# Editing a nanobody against a Pseudomonas leucine-responsive regulatory protein

An arginine on a helix, sharing that helix with an aspartate and several hydrophobic residues, marks the site studied here on the leucine-responsive regulatory protein of Pseudomonas. A nearby loop and strand complete the surface. The binder is a nanobody of 118 residues. All structures and all effects on binding are computed, not measured.

Target sequence: MSETPCWRRLKRLEENGFISRYEAVLNKEALGYGIKAFVQLSVDAHTVEATRELEEKIKSHSGVFSFHNVTGDCDFIIQLICKNIDDYSFFIDKTLRDIPSIRKIKTFISLREITQNNHLNI

Starting nanobody: QVQLVESGGGLVQPGGSLRLSCAASGFTLSLYSINWYRQVPGQGLEWVTSIYTDGSTEYADSVKGRFTVSRDNPKSTVSLQMNSLKPEDTGVYYCMALLIGLVVELHWGQGTQVTVSS

Modelled complex:
């Protein structure tokens, strides 16, 4: 009579490196966050050090859910989670204050999240 | 045609005062915050002060208590009163009009030189 409990199966996945971390999926509305925004930045940064400083300043903001250097018509895309429009405006204002090399900002507000797939389908 | 023009820069001795002006044309200034930046020799562009659409203000720590920003929306101008000037205040001063919406509008002036030297 041999049963492998669920916790032992999880432990083996952790030990084998298939599970790198655990995450909780938060109810952002219950926490008071009503807005998800996708913010595109175009920058005039001329050195590797200027780019690193820009990246550190942006990723330190608590509302930044993801931050990517991208190809195409802008340099970076930020996935920003905000409480309201005033919170968004504060983010933009502080970002421009801290990073004067930003030349253009374009934002898309998520109206409805149709799907989110944060895990591997194995 | 959207335009911002700074004026009022010049040479002044340490401890002196200058009043900068930022004049707007081609847009409704009352819809924009106005932000002053300076290009200091040997340093990058740094934020100095902001005045918002509701008239509230913010200042960098280095200028707090010495600089005062104000706006006159009917005249489409913003003023920066700079008192107790120091050599480290030397630089090119730019105003920037900012409208924060889904598209952010940034409009920069051409700058005015401020030199604080004995």
């Amino acid at each position: 009579m041999s049963e492998t409990p669920c916790w032992r199966r999880l432990k083996r996945l952790e030990e084998n490196g298939f599970i790198s971390r655990y995450e909780a999926v938060l109810n952002k509305e219950a926490l008071g966050y009503g807005i998800k925004a996708f913010v595109q930045l175009s920058v005039d940064a001329h050195t590797v050090e200027a780019t690193r400083e820009l990246e550190e300043k942006i990723k330190s903001h608590s509302g930044v859910f993801s931050f990517h250097n991208v190809t195409g018509d802008c340099d970076f895309i930020i996935q920003l989670i905000c409480k309201n429009i005033d919170d968004y405006s504060f983010f933009i204002d502080k970002t421009l204050r801290d990073i004067p090399s930003i030349r253009k900002i374009k934002t898309f507000i998520s109206l409805r999240e149709i799907t989110q797939n944060n895990h591997l389908n194995i | 045609q959207v335009q911002l023009v700074e004026s009022g820069g010049g040479l002044v001795q340490p401890g002196g005062s200058l009043r900068l002006s930022c004049a707007a044309s081609g847009f409704t200034l009352s819809l924009y915050s106005i932000n002053w930046y300076r290009q200091v020799p040997g340093q990058g562009l740094e934020w100095v002060t902001s005045i918002y659409t509701d008239g509230s203000t913010e200042y960098a720590d280095s200028v707090k208590g010495r600089f005062t920003v104000s706006r006159d929306n009917p005249k489409s101008t913003v003023s920066l009163q700079m008192n107790s000037l120091k050599p480290e205040d030397t630089g090119v001063y730019y105003c920037m009009a900012l409208l924060i919406g889904l598209v952010v509008e940034l409009h920069w002036g051409q700058g005015t030189q401020v030199t604080v030297s004995s």

Numbering is sequential along each chain and follows no antibody scheme. In the starting model, the nanobody's CDR2 faces target D93 and R97, while framework residues Y37, L45 and W47 meet target L96, R97 and P100. CDR3 lies against the helix and pairs with the target strand at I105 and T107. Each mutant is made from the running best and compared with it.

## I34→M and E58→D

With I34→M and E58→D, the nanobody is predicted to bind more tightly. In CDR2, E58 forms a salt bridge with target R97 but sits near the like charge of target D93. The shorter D58 keeps the bridge, rests against R97 and no longer crowds D93, which may relieve repulsion. CDR1 position 34 has no lasting target contact with either residue, although an indirect contribution cannot be excluded. Both edits enter the running best.

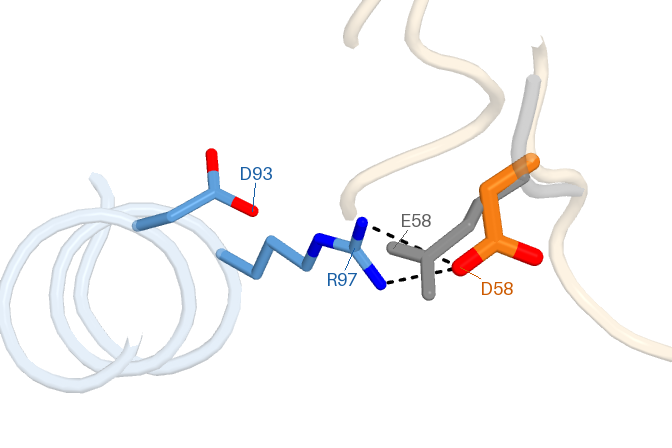
E58→D beside target D93 and R97, with the old side chain in gray, the new one in orange and target residues in blue. These views use one predicted model apiece and draw its polar contacts as dashes; some don't hold up in repeat predictions, and the text doesn't count them.

## D58→Q, L102→F and L106→F

The combination of D58→Q, L102→F and L106→F leaves the modelled interface about as good as before. Q58 trades the salt bridge with target R97 for a hydrogen bond. In CDR3, F102 keeps the backbone bond to target T107 and reaches I85 as well as I109. F106 adds target I102 and K104 to its neighbours L96 and R103. Wider nonpolar contact may offset the lost charge pair, but the effects are not separable. None of these edits is kept.

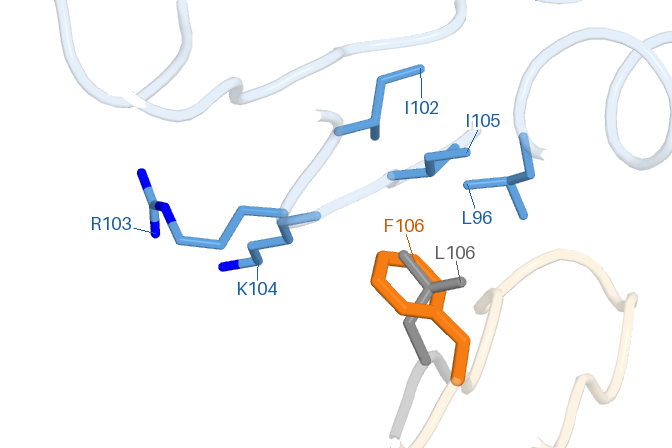
L106→F among target L96, I102, R103, K104 and I105.

## Y52→L and L102→D

Together, Y52→L and L102→D are predicted to destabilize the complex severely. The mutant has no reliable placement, so explanations must be inferred from the old contacts. Y52 in CDR2 hydrogen bonds to target D93 and R97, which a leucine side chain cannot do. Aspartate at binder position 102 would put a charge where leucine touches target I109. Either change could be responsible, and both are dropped.

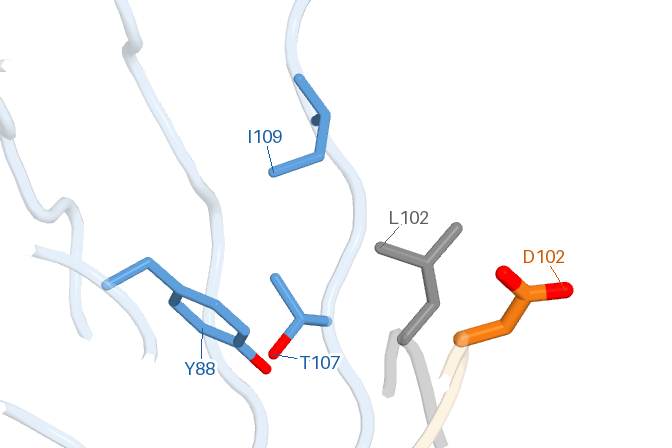
L102→D laid onto the earlier design's pose, with target Y88, T107 and I109.

## I100→M and V104→W

The modelled interface deteriorates sharply with I100→M and V104→W, and no dependable pose emerges. In the running best, the binder's I100 nestles against target Y88, S89, I92 and D93, while its V104 touches target I92 and I105. Both replacements remain hydrophobic, so shape is the likelier problem: methionine is longer and unbranched, and tryptophan is far bulkier than valine. Neither is carried forward.

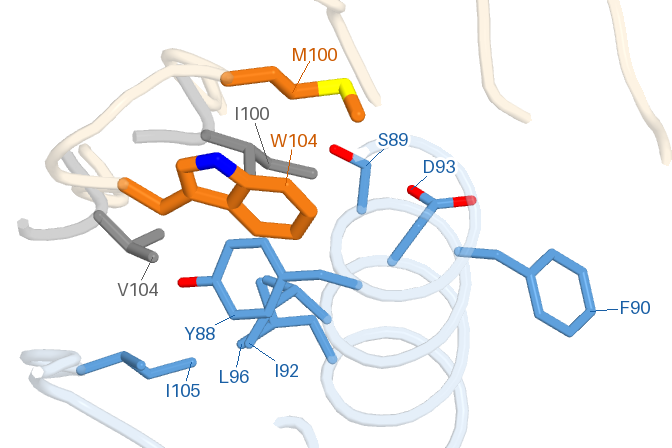
V104→W and I100→M laid onto the earlier design's pose, near target Y88, S89, I92, D93, L96 and I105.

## L98→S, I100→Y and L106→Y

A mutant carrying L98→S, I100→Y and L106→Y is predicted to bind much more weakly. Its position on the target is uncertain. The binder's L98 and L106 both ordinarily lean on target L96. Serine would withdraw part of that nonpolar cover, while the tyrosines would bring large rings and hydroxyls to sites held by aliphatic side chains. The loss cannot be assigned to one edit, and the running best stands.

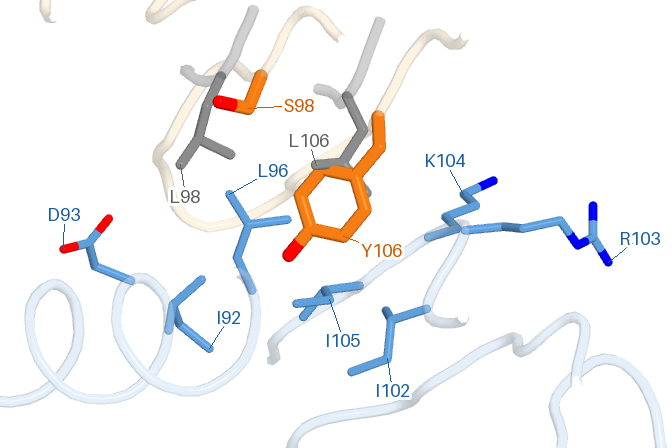
L106→Y and L98→S, with target I92, D93, L96, I102, R103 and I105.

## L106→D

On its own, L106→D is predicted to destabilize the complex greatly, leaving no credible binding arrangement. The original leucine contacts target L96 and R103. An aspartate might seem a natural partner for that arginine, but it would also place a carboxylate against L96, at a cost in lost hydration. The result suggests that this position depends on nonpolar contact, and leucine stays.

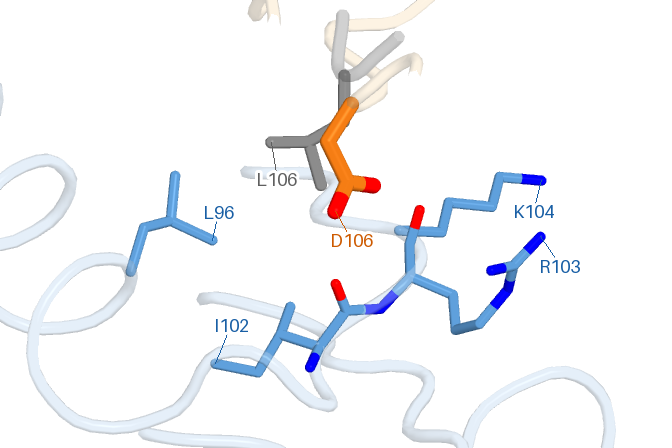
L106→D laid onto the earlier design's pose, beside target L96, I102, R103 and K104.

## V104→T

The modelled interface improves with V104→T. Threonine retains both the backbone hydrogen bond and the side-chain contact with target I105, but loses valine's touch on target I92. No new bond appears, so the contacts do not explain the gain. Threonine does resemble valine in size and beta-branching, which suits an extended backbone paired with a strand. The edit joins the running best.

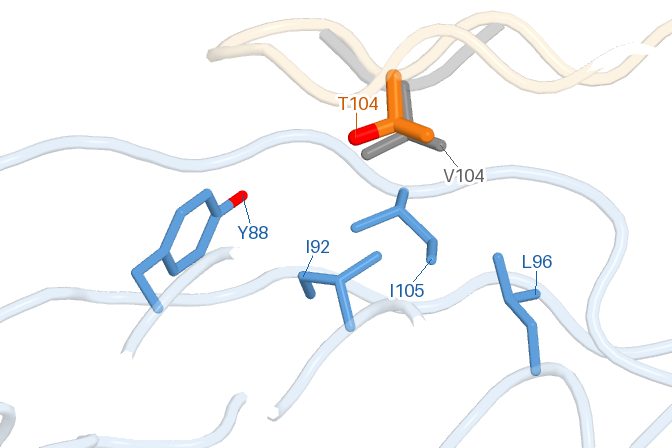
V104→T with target Y88, I92, L96 and I105.

## Y52→T and T104→E

Pairing Y52→T with T104→E gives a nanobody predicted to bind far more weakly, with no settled pose. Threonine has a hydroxyl but is probably too short to reproduce the bonds from Y52 to target D93 and R97. Glutamate at binder position 104 would replace a compact, branched residue with a long, charged one next to target I105. Both are plausible causes, and neither edit is retained.

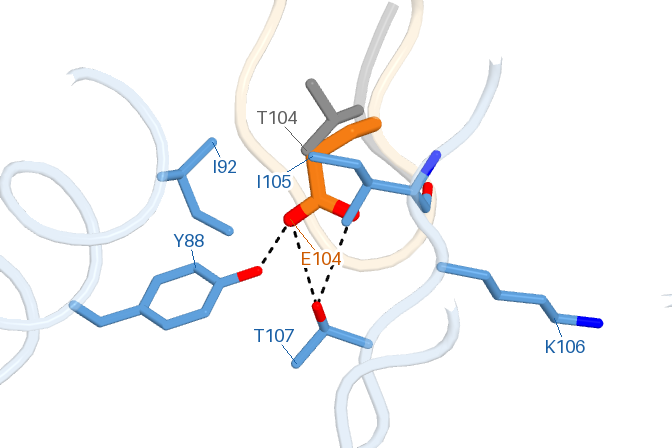
T104→E near target Y88, I92, I105, K106 and T107.

## V103→Q

Predicted binding is essentially unchanged by V103→Q. This CDR3 residue lies against target K106 as either valine or glutamine. Side chains alternate in direction along a strand, so it probably points away from the hydrophobic surface that its neighbours meet, which could explain why a polar residue is tolerated. The running best keeps valine.

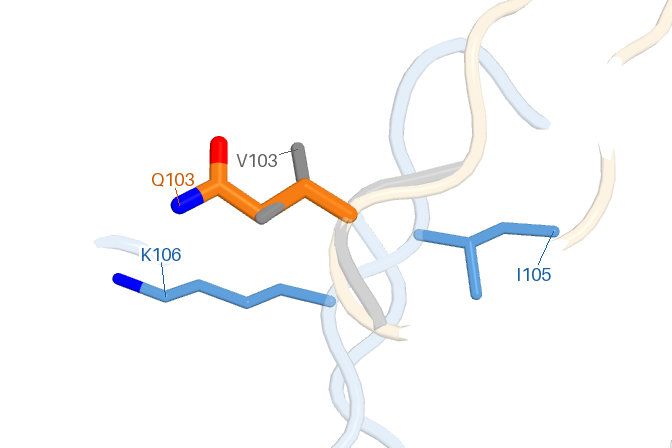
V103→Q beside target I105 and K106.

## Y52→N and V103→R

With Y52→N and V103→R, the modelled interface deteriorates badly and the nanobody cannot be placed with confidence. Asparagine can form hydrogen bonds, but lacks the reach of tyrosine and the ring that rests on target D93. Arginine at binder position 103 would bring a positive charge close to target K106. Tolerance of neutral glutamine there need not extend to arginine, so either edit may contribute. Both are discarded.

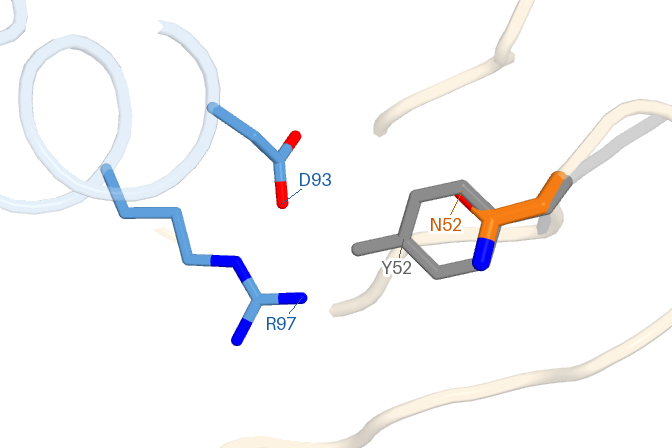
Y52→N laid onto the earlier design's pose, with target D93 and R97.

## L31→Y

The L31→Y edit is predicted neither to stabilize nor to destabilize the complex appreciably. This CDR1 position makes no sustained contact with the target as leucine or as tyrosine, so the added ring and hydroxyl apparently have nothing to engage. The running best is unchanged.

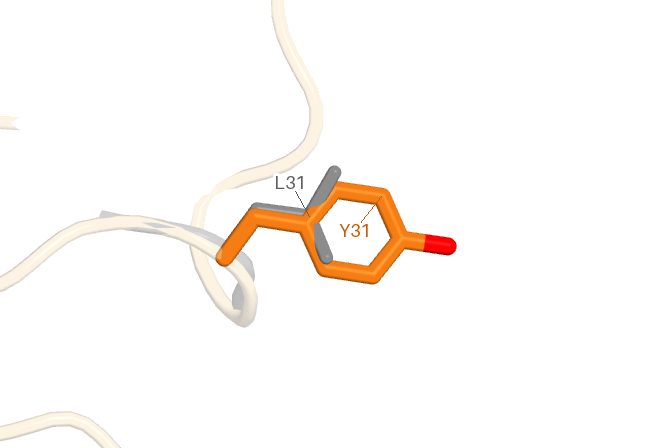
L31→Y, with no target residue close enough to be drawn.

## I100→S

A nanobody with I100→S alone is predicted to bind much more weakly, and its pose is unresolved. The isoleucine lies against the target helix at Y88, S89, I92 and D93. Small, polar serine would leave much of that surface uncovered, including the hydrophobic Y88 and I92. This CDR3 side chain therefore appears to be an anchor, and isoleucine remains.

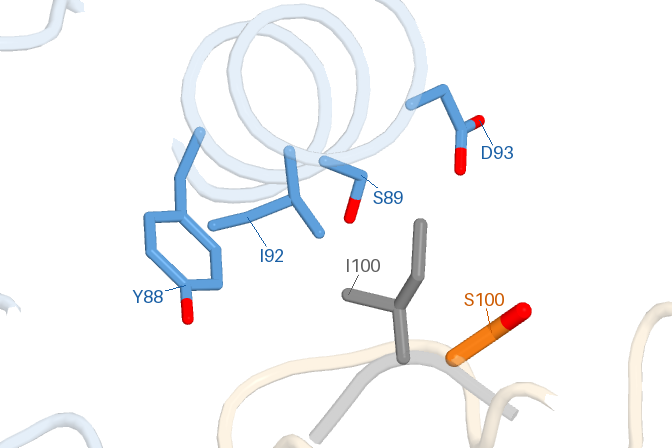
I100→S against target Y88, S89, I92 and D93.

## I100→F

The single edit I100→F is predicted to destabilize the complex strongly, and yields no trustworthy pose. Phenylalanine offers ample nonpolar surface, but its broad, rigid ring may not fit where isoleucine meets target Y88, S89, I92 and D93. Taken with the serine result, and consistent with the mutants containing methionine or tyrosine here, this suggests a need for a particular shape as well as hydrophobicity. The edit is set aside.

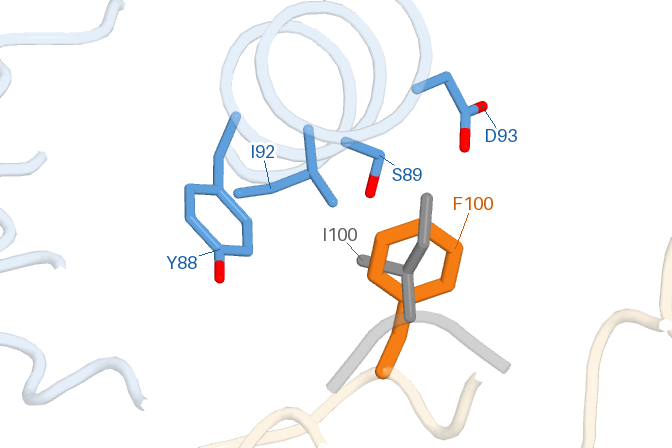
I100→F against target Y88, S89, I92 and D93.

## Y52→F, G101→L and L106→Y

When Y52→F, G101→L and L106→Y are combined, the modelled interface deteriorates greatly and no clear pose is found. F52 lacks the hydroxyl for bonding to target D93 and R97. The binder's G101 bonds through its backbone to target Y88, and leucine might disturb that geometry. Tyrosine at binder position 106 adds a hydroxyl near target L96, though ring size seems a weaker explanation because phenylalanine was accommodated. No cause is isolated, and none of the edits is kept.

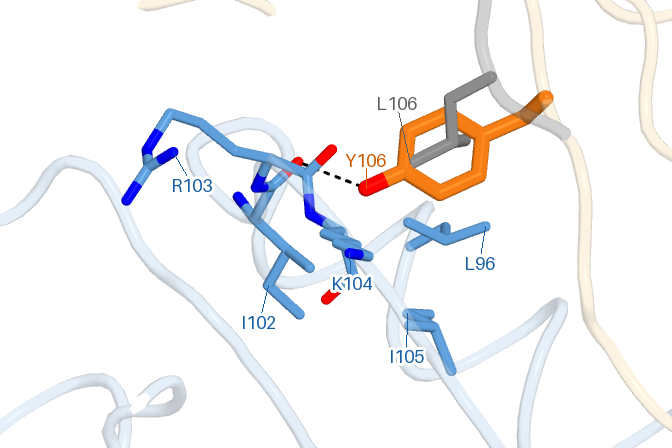
L106→Y among target L96, I102, R103, K104 and I105.

## L31→Y, V103→Q and L106→I

Combining L31→Y, V103→Q and L106→I is predicted to stabilize the complex. The binder's Y31 remains off the target, and its Q103 still touches target K106. Its I106 keeps contact with target L96 but exchanges R103 for I105, a more hydrophobic partner. Because the first two edits each made little difference alone, L106→I is the likeliest source of the gain, although it is not tested separately and the edits may cooperate. All three pass into the running best.

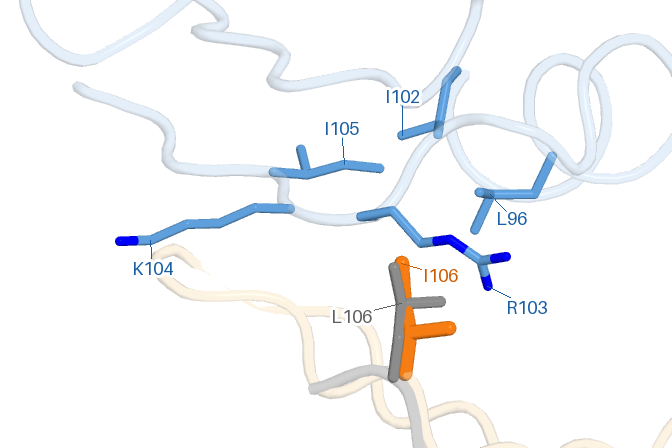
L106→I among target L96, I102, R103, K104 and I105.

## Y52→H and G101→Y

The mutant with Y52→H and G101→Y is predicted to bind far more weakly, and it has no well-defined position on the target. Histidine is aromatic and polar, but may not span the distance to target D93 and R97. Tyrosine at binder position 101 adds bulk and restricts the backbone where glycine bonds to target Y88. The two effects cannot be distinguished, and the running best holds.

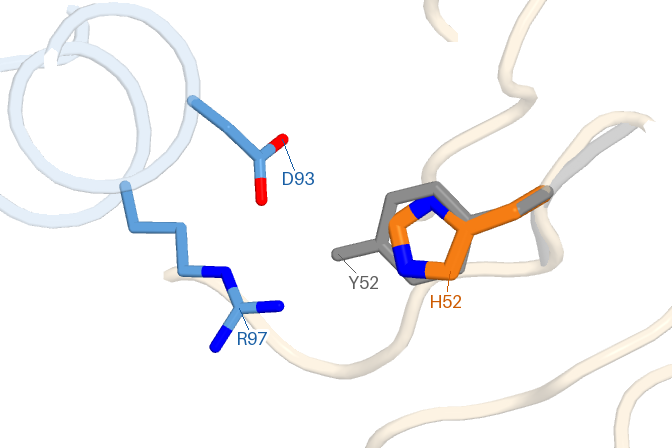
Y52→H laid onto the earlier design's pose, with target D93 and R97.

## L102→K and I106→V

The modelled interface deteriorates steeply with L102→K and I106→V, leaving the pose in doubt. The binder's L102 rests against target T107 and I109, where lysine would introduce a charge. Valine at binder position 106 is a carbon smaller than isoleucine and might cover target L96 and I105 less fully. The lysine is the more drastic change, but neither is isolated, and both are left out.

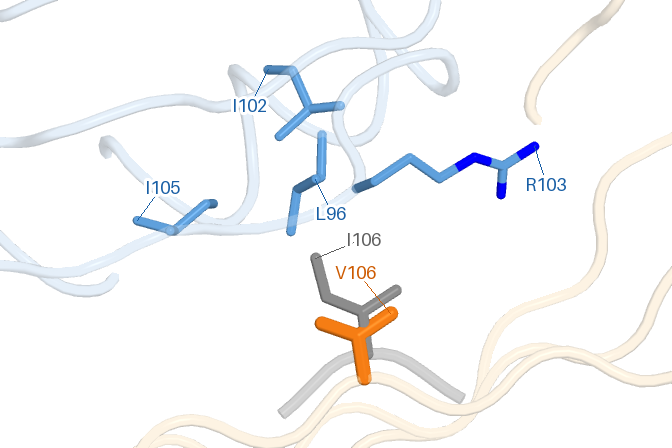
I106→V laid onto the earlier design's pose, with target L96, I102, R103 and I105.

## What this target wants from a binder

The best design overall carries L31→Y, I34→M, E58→D, V103→Q, V104→T and L106→I. It is predicted to bind much more tightly than the starting nanobody, with moderate confidence in the modelled interface.

Final nanobody: QVQLVESGGGLVQPGGSLRLSCAASGFTLSYYSMNWYRQVPGQGLEWVTSIYTDGSTDYADSVKGRFTVSRDNPKSTVSLQMNSLKPEDTGVYYCMALLIGLQTEIHWGQGTQVTVSS

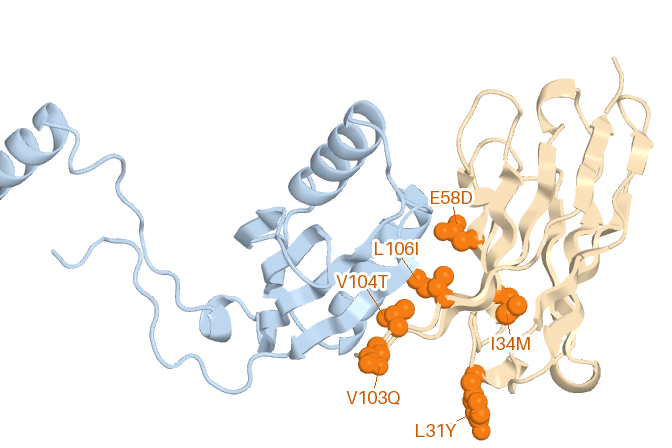
The final complex, with the target in pale blue, the binder in pale orange and side chains that differ from the start as orange spheres.

The predictions favor a CDR3 that pairs with the target strand while covering the adjacent helix with well-fitted side chains. Binder position 100 prefers isoleucine to either serine or phenylalanine. Position 104 favors the small, branched threonine over valine. Position 106 suits a hydrophobic residue against target L96, with isoleucine in the best design. Position 102 accommodates leucine or phenylalanine beside target I109, while positions 31 and 103 allow some freedom.

Around target D93 and R97, the favored arrangement is the binder's Y52 for hydrogen bonding and its short, acidic D58 for the salt bridge. Every mutant replacing the binder's Y52, L98 or G101 is predicted to bind far more weakly, though always alongside other edits, so keeping them is prudent rather than individually tested. Framework residues Y37, L45 and W47 also contribute contacts but are never varied.

The predictions argue most clearly against changing the shape of binder residue 100 or placing aspartate at 106. On the weaker evidence of combined edits, they also discourage charges at binder positions 102 and 104, arginine at 103, and bulky residues at 101 and 104.